# Tuning a nanobody against a Pseudomonadota cytoplasmic protein

The target is a cytoplasmic protein from Pseudomonadota.

Target sequence: MSQKFASMDELFEALSHSAFRSKFRLSYADRTYAETRNDELLKKHAKEILHDRIGSANPKNDGKQTPYKGHPIFTAQHATGCCCRGCLYKWHGIDKGRELTEEELNTLSDVILEWIHRDLQKPTPKKRVRKGETLDLFDQD

Starting nanobody, numbered sequentially: QLQLVESGGGLVQAGGSMRLSCAASRNIKYLETGWHRQAPGKQRELVAKIILGMPNYADSVKGRFTISRDNTKNTVYLQMNSLKVEDTAVYYCAALDLDTNDVYWGQGTQVTVSS

Nothing here comes from an assay: all structures and effects on binding are model predictions.

## Loop contacts across the three CDRs

In trial 1, M54Q+L96V leaves the binder's predicted hold looser than that of the starting design, our baseline. M54 in CDR2 lies against target A29, D30, Y33, H71 and P72, while L96 in CDR3 rests on target F138. The variant has no reliable pose. A more polar glutamine or a shorter valine could each cost packing.

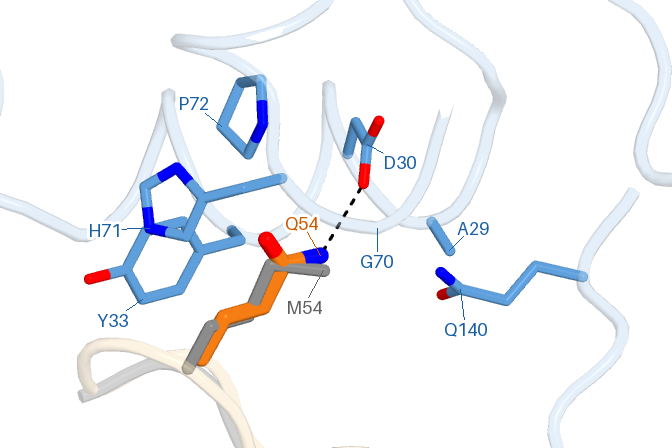
M54Q, with the old side chain gray, the new one orange and target residues, including Y33, H71 and P72, blue. Only one of the repeated predictions is pictured each time, with dashes for its possible hydrogen bonds; the text goes by what most predictions agree on, which may be fewer bonds.

When D99K is introduced in trial 2, the modelled complex is far weaker. D99 in CDR3 forms a salt bridge with target R53. Lysine would face that arginine with a like charge, which may be why the variant finds no convincing placement.

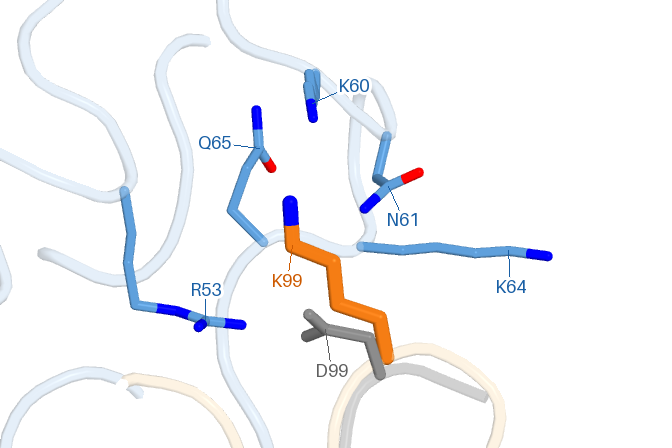
D99K laid onto the baseline pose, near target R53, K60 and K64.

Trial 3's K29N greatly weakens predicted binding. K29 in CDR1 pairs with two acids on a target helix, E48 and D52. Asparagine is shorter and neutral, so it probably cannot replace those salt bridges, and its pose is uncertain.

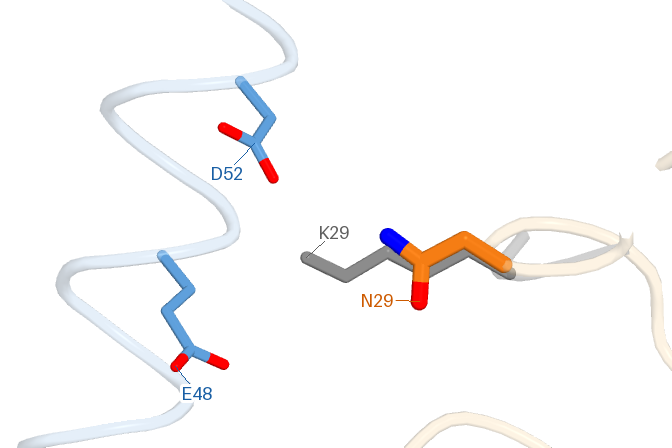
K29N beside target E48 and D52.

In trial 4, Y30E+I51Q lowers computed affinity sharply. Y30 in CDR1 hydrogen-bonds to target D52 and leans on D52 and R53, while I51 in CDR2 touches target F74. No dependable pose emerges. Glutamate may repel target D52, and glutamine may suit the aromatic patch poorly, but the effects cannot be separated.

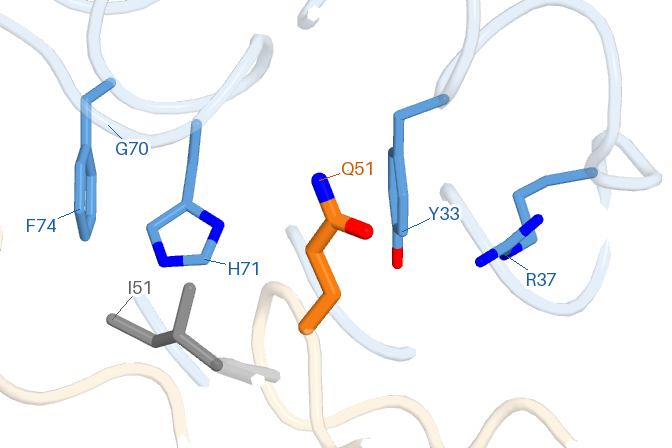
I51Q near target G70, H71 and F74.

With K49M+N56L in trial 5, the complex is predicted to form much less readily. In the baseline, these CDR2 residues only graze the target, K49 at L137 and N56 at A29. Such light contacts do not explain the loss, and the variant cannot be placed with confidence.

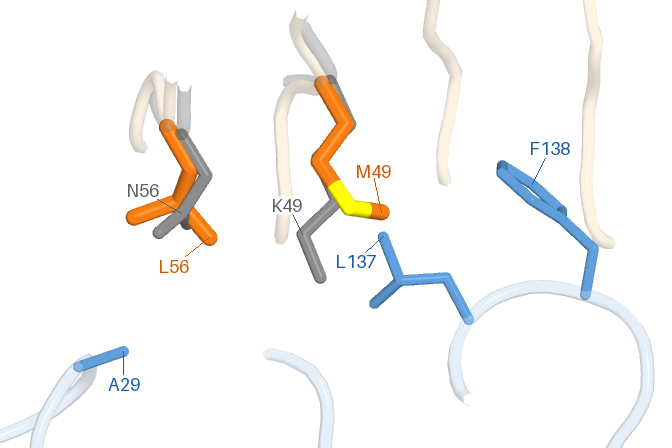
K49M+N56L laid onto the baseline pose, with target A29, L137 and F138.

## Around target F74

Trial 6's L98F leaves the predicted hold about as it was. Phenylalanine in CDR3 covers target P67 and F74 just as leucine does, although binder I51 loses its contact with F74. The site appears to accept either hydrophobic side chain, and the baseline keeps leucine.

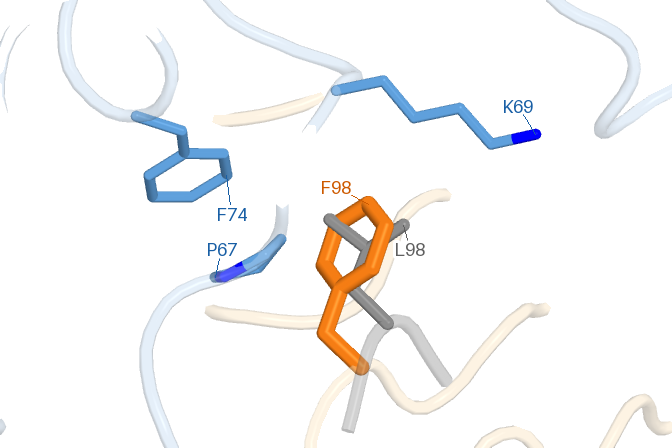
L98F beside target P67, K69 and F74.

When I51Y+L52Y is introduced in trial 7, the modelled complex is about as tight as before. Y51 keeps isoleucine's contact with target F74, adds H71 and hydrogen-bonds to R53. Binder L52 sits against target I49, H71 and F74, whereas Y52 lies along E48, I49 and D52 and hydrogen-bonds to D52. Meanwhile, binder Y30 loses its own bond to that aspartate and its packing against target R53. Gains and losses may cancel, and neither change is kept.

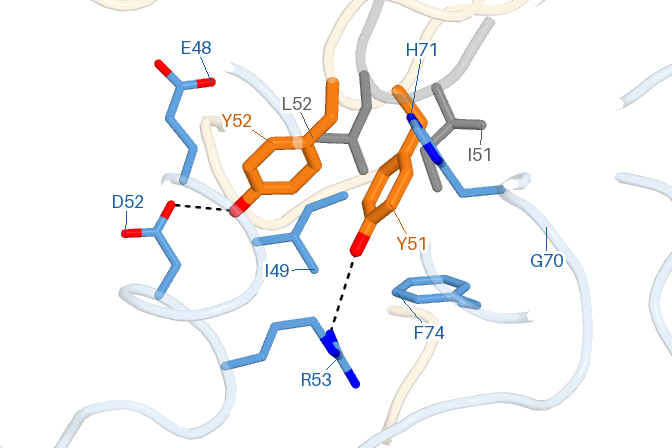
I51Y+L52Y among target I49, D52, R53, H71 and F74.

## CDR1 and the target's C-terminal loop

In trial 8, E32T greatly strengthens predicted binding and becomes part of the baseline. E32 in CDR1 only brushes target G70 and F138, and T32 makes no lasting contact. Elsewhere, binder Y30 gains a hydrogen bond to the backbone of target E48, while binder I51 and A94 come away from F74 and F138, respectively. These contacts hardly account for so large a gain. Shedding a charge that has no partner is one possible reason.

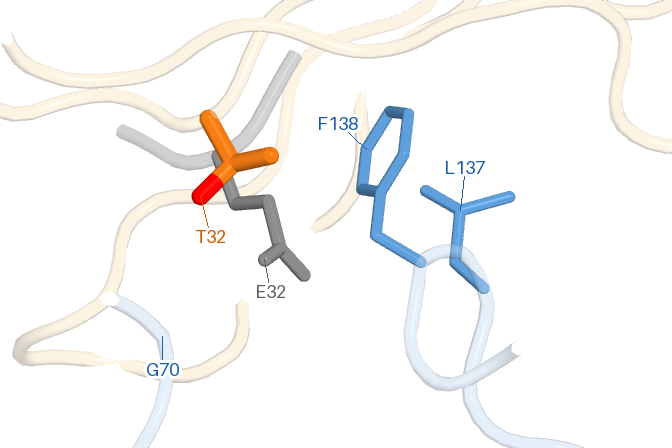
E32T near target G70, L137 and F138.

Against this new baseline, trial 9's K29Y+A94V lowers expected affinity steeply. Tyrosine cannot reproduce the salt bridges from K29 to target E48 and D52, and valine adds bulk where A94 in CDR3 meets target L137. The pose becomes unreliable. Loss of the positive charge would fit K29N too, though A94V may contribute.

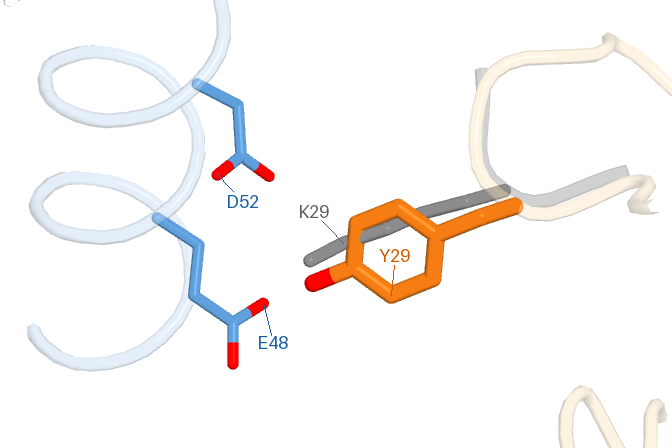
K29Y laid onto the baseline pose, beside target E48 and D52.

## CDR2 and the target's helices

With L52I+V103G in trial 10, the complex is predicted to form more readily, and both changes are carried forward. I52 retains leucine's contacts with target I49, H71 and F74 and adds packing against H45. In CDR3, V103 has no persistent contact, and G103 just skims target L137. Binder A94 and L96 gain contacts with target F138 and D136, respectively, while binder M54 leaves A29 and D30 and binder D59 loses a salt bridge to target K127. A better fit at either changed site could be responsible.

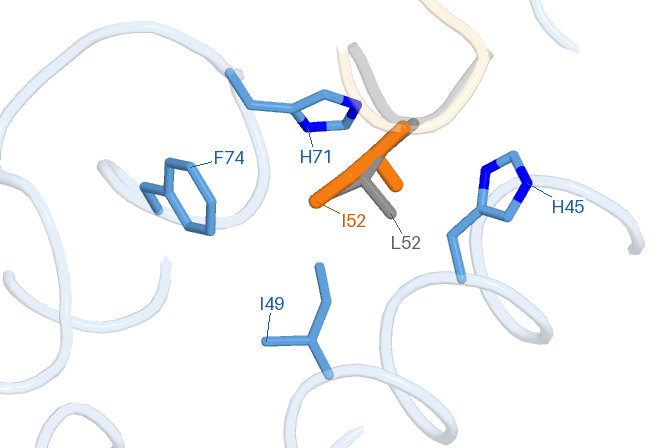
L52I among target H45, I49, H71 and F74.

Trial 11's G53S+A95S leaves the predicted hold looser. The backbone of G53 in CDR2 hydrogen-bonds to target Y33, whereas serine only brushes Y33 and H45. In CDR3, residue 95 stays at the fringe of target L137 and F138. Binder I51 regains target F74, but Y30 loses its bond to the target's E48 backbone. The lost hydrogen bonds plausibly outweigh the added packing.

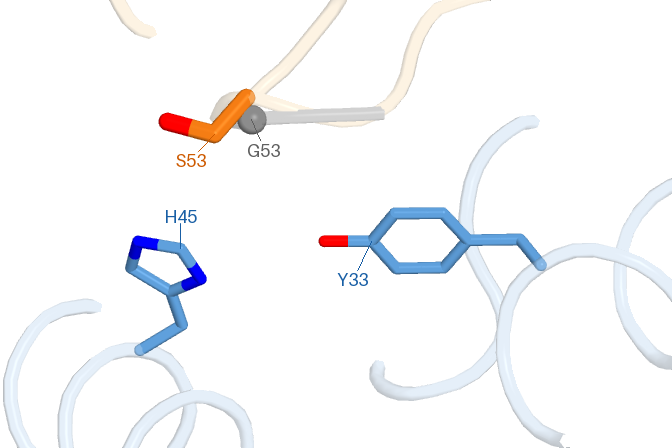
G53S beside target Y33 and H45.

When M54R is introduced in trial 12, the modelled complex is weaker. Methionine nestles against target Y33, H71 and P72. Arginine gains a salt bridge to target D30 and a hydrogen bond to the A29 backbone, but gives up P72, and binder Y30 slips off target I49. New polar contacts must repay the cost of displacing water, and here they may not make up for the lost packing.

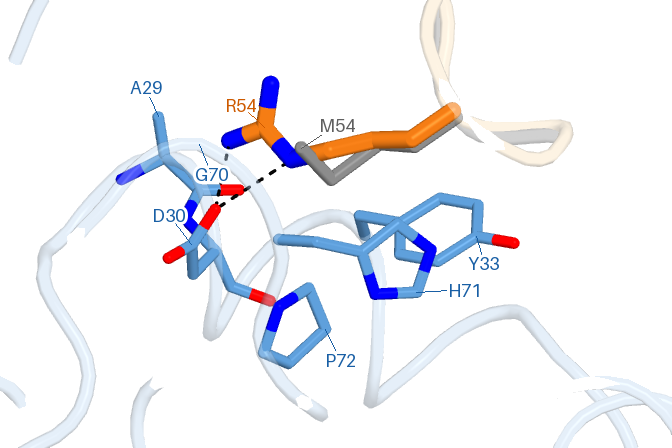
M54R among target A29, D30, Y33, H71 and P72.

## The face opposite target D136, L137 and F138

In trial 13, G34W+G103V weakens predicted binding. G34 in CDR1 scarcely reaches target F138, while tryptophan presses on L137. The restored V103 makes no stable contact. The binder shifts: L46 and K49 gain contacts along this loop, but T32 loses target F138, and framework H36 loses both its hydrogen bond and its packing with target L137. The added bulk may push the loop out of place.

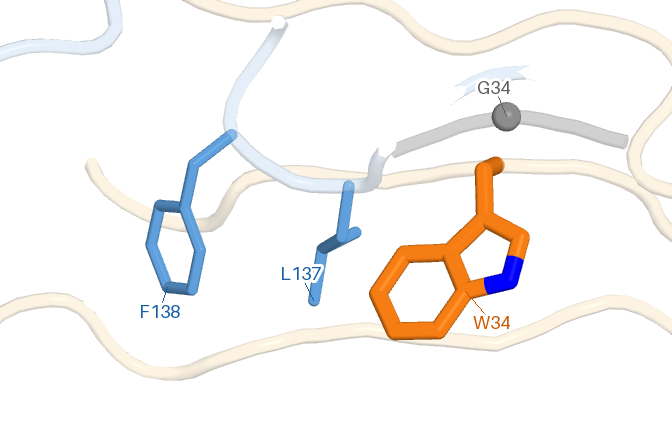
G34W beside target L137 and F138.

Trial 14's T32E+G53E keeps computed affinity near the baseline and is not retained. T32 now touches target F138, and E32 does too, but it brings a negative charge close to target D136. E53 trades glycine's backbone bond to target Y33 for packing and a hydrogen bond with H45. Given trial 8, a gain at position 53 might be masking a penalty at 32, although this pair cannot establish that.

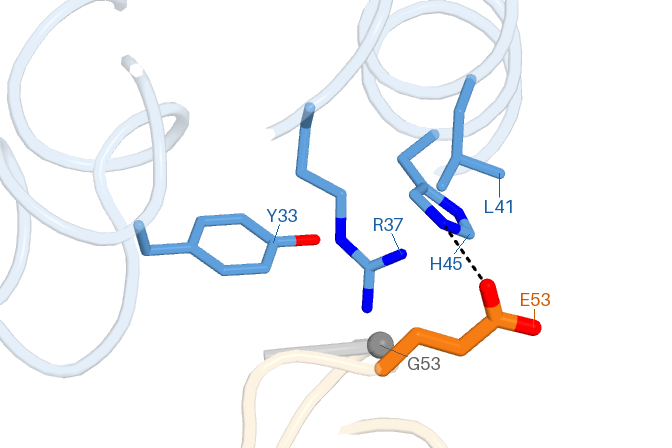
G53E near target Y33, R37, L41 and H45.

With I51L+L96Y in trial 15, the complex is predicted to form more readily, and both changes are kept. I51 only grazes target G70 and H71, whereas leucine settles against G70. Y96 preserves the contacts of L96 with target D136 and F138 and adds L137. Binder L98 also exchanges target F74 for K69. Broader coverage of the two target loops probably helps, though neither change is tested alone.

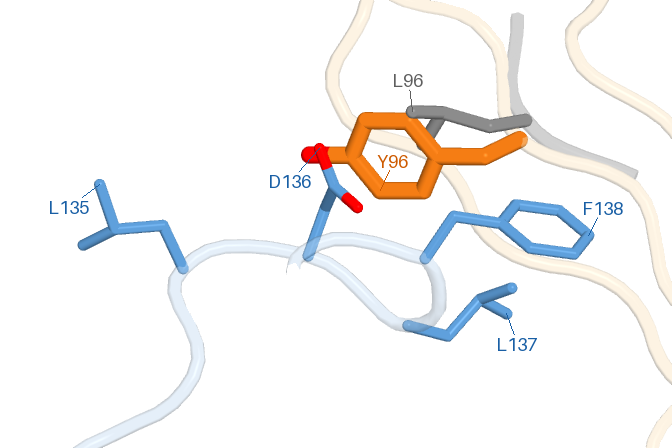
L96Y beside target D136, L137 and F138.

## The whole interface

The best design carries E32T+I51L+L52I+L96Y+V103G. It is predicted to bind far better than the start, with a confidently modelled interface.

Final sequence: QLQLVESGGGLVQAGGSMRLSCAASRNIKYLTTGWHRQAPGKQRELVAKILIGMPNYADSVKGRFTISRDNTKNTVYLQMNSLKVEDTAVYYCAAYDLDTNDGYWGQGTQVTVSS

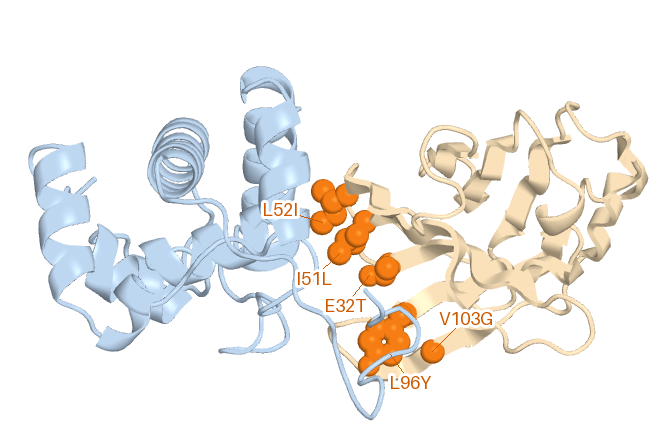
The final complex, with the target pale blue, the binder pale orange and side chains that differ from the start as orange spheres.

On the target's charged helix, the predictions favor complementary partners: binder K29 opposite E48 and D52, and binder D99 opposite R53. Single changes at either position are very costly. Binder Y30 adds a ring and hydrogen bonds on the same helix.

Around target Y33, I49 and P67 through F74, they favor hydrophobic side chains: binder L51, I52 and M54, with leucine or phenylalanine at 98. Binder G53 supplies a backbone hydrogen bond. Against target D136 to F138, the favored arrangement has a small, neutral T32, an aromatic Y96 and framework H36, with glycine at 34 and 103. Support for L51, I52, Y96 and G103 comes only from paired changes.

The predictions argue against removing the charge at binder position 29, reversing it at 99, placing arginine at 54, swapping K49 and N56 together for hydrophobic residues, or crowding the target's C-terminal loop. They suggest weighing every new contact against the ones it displaces.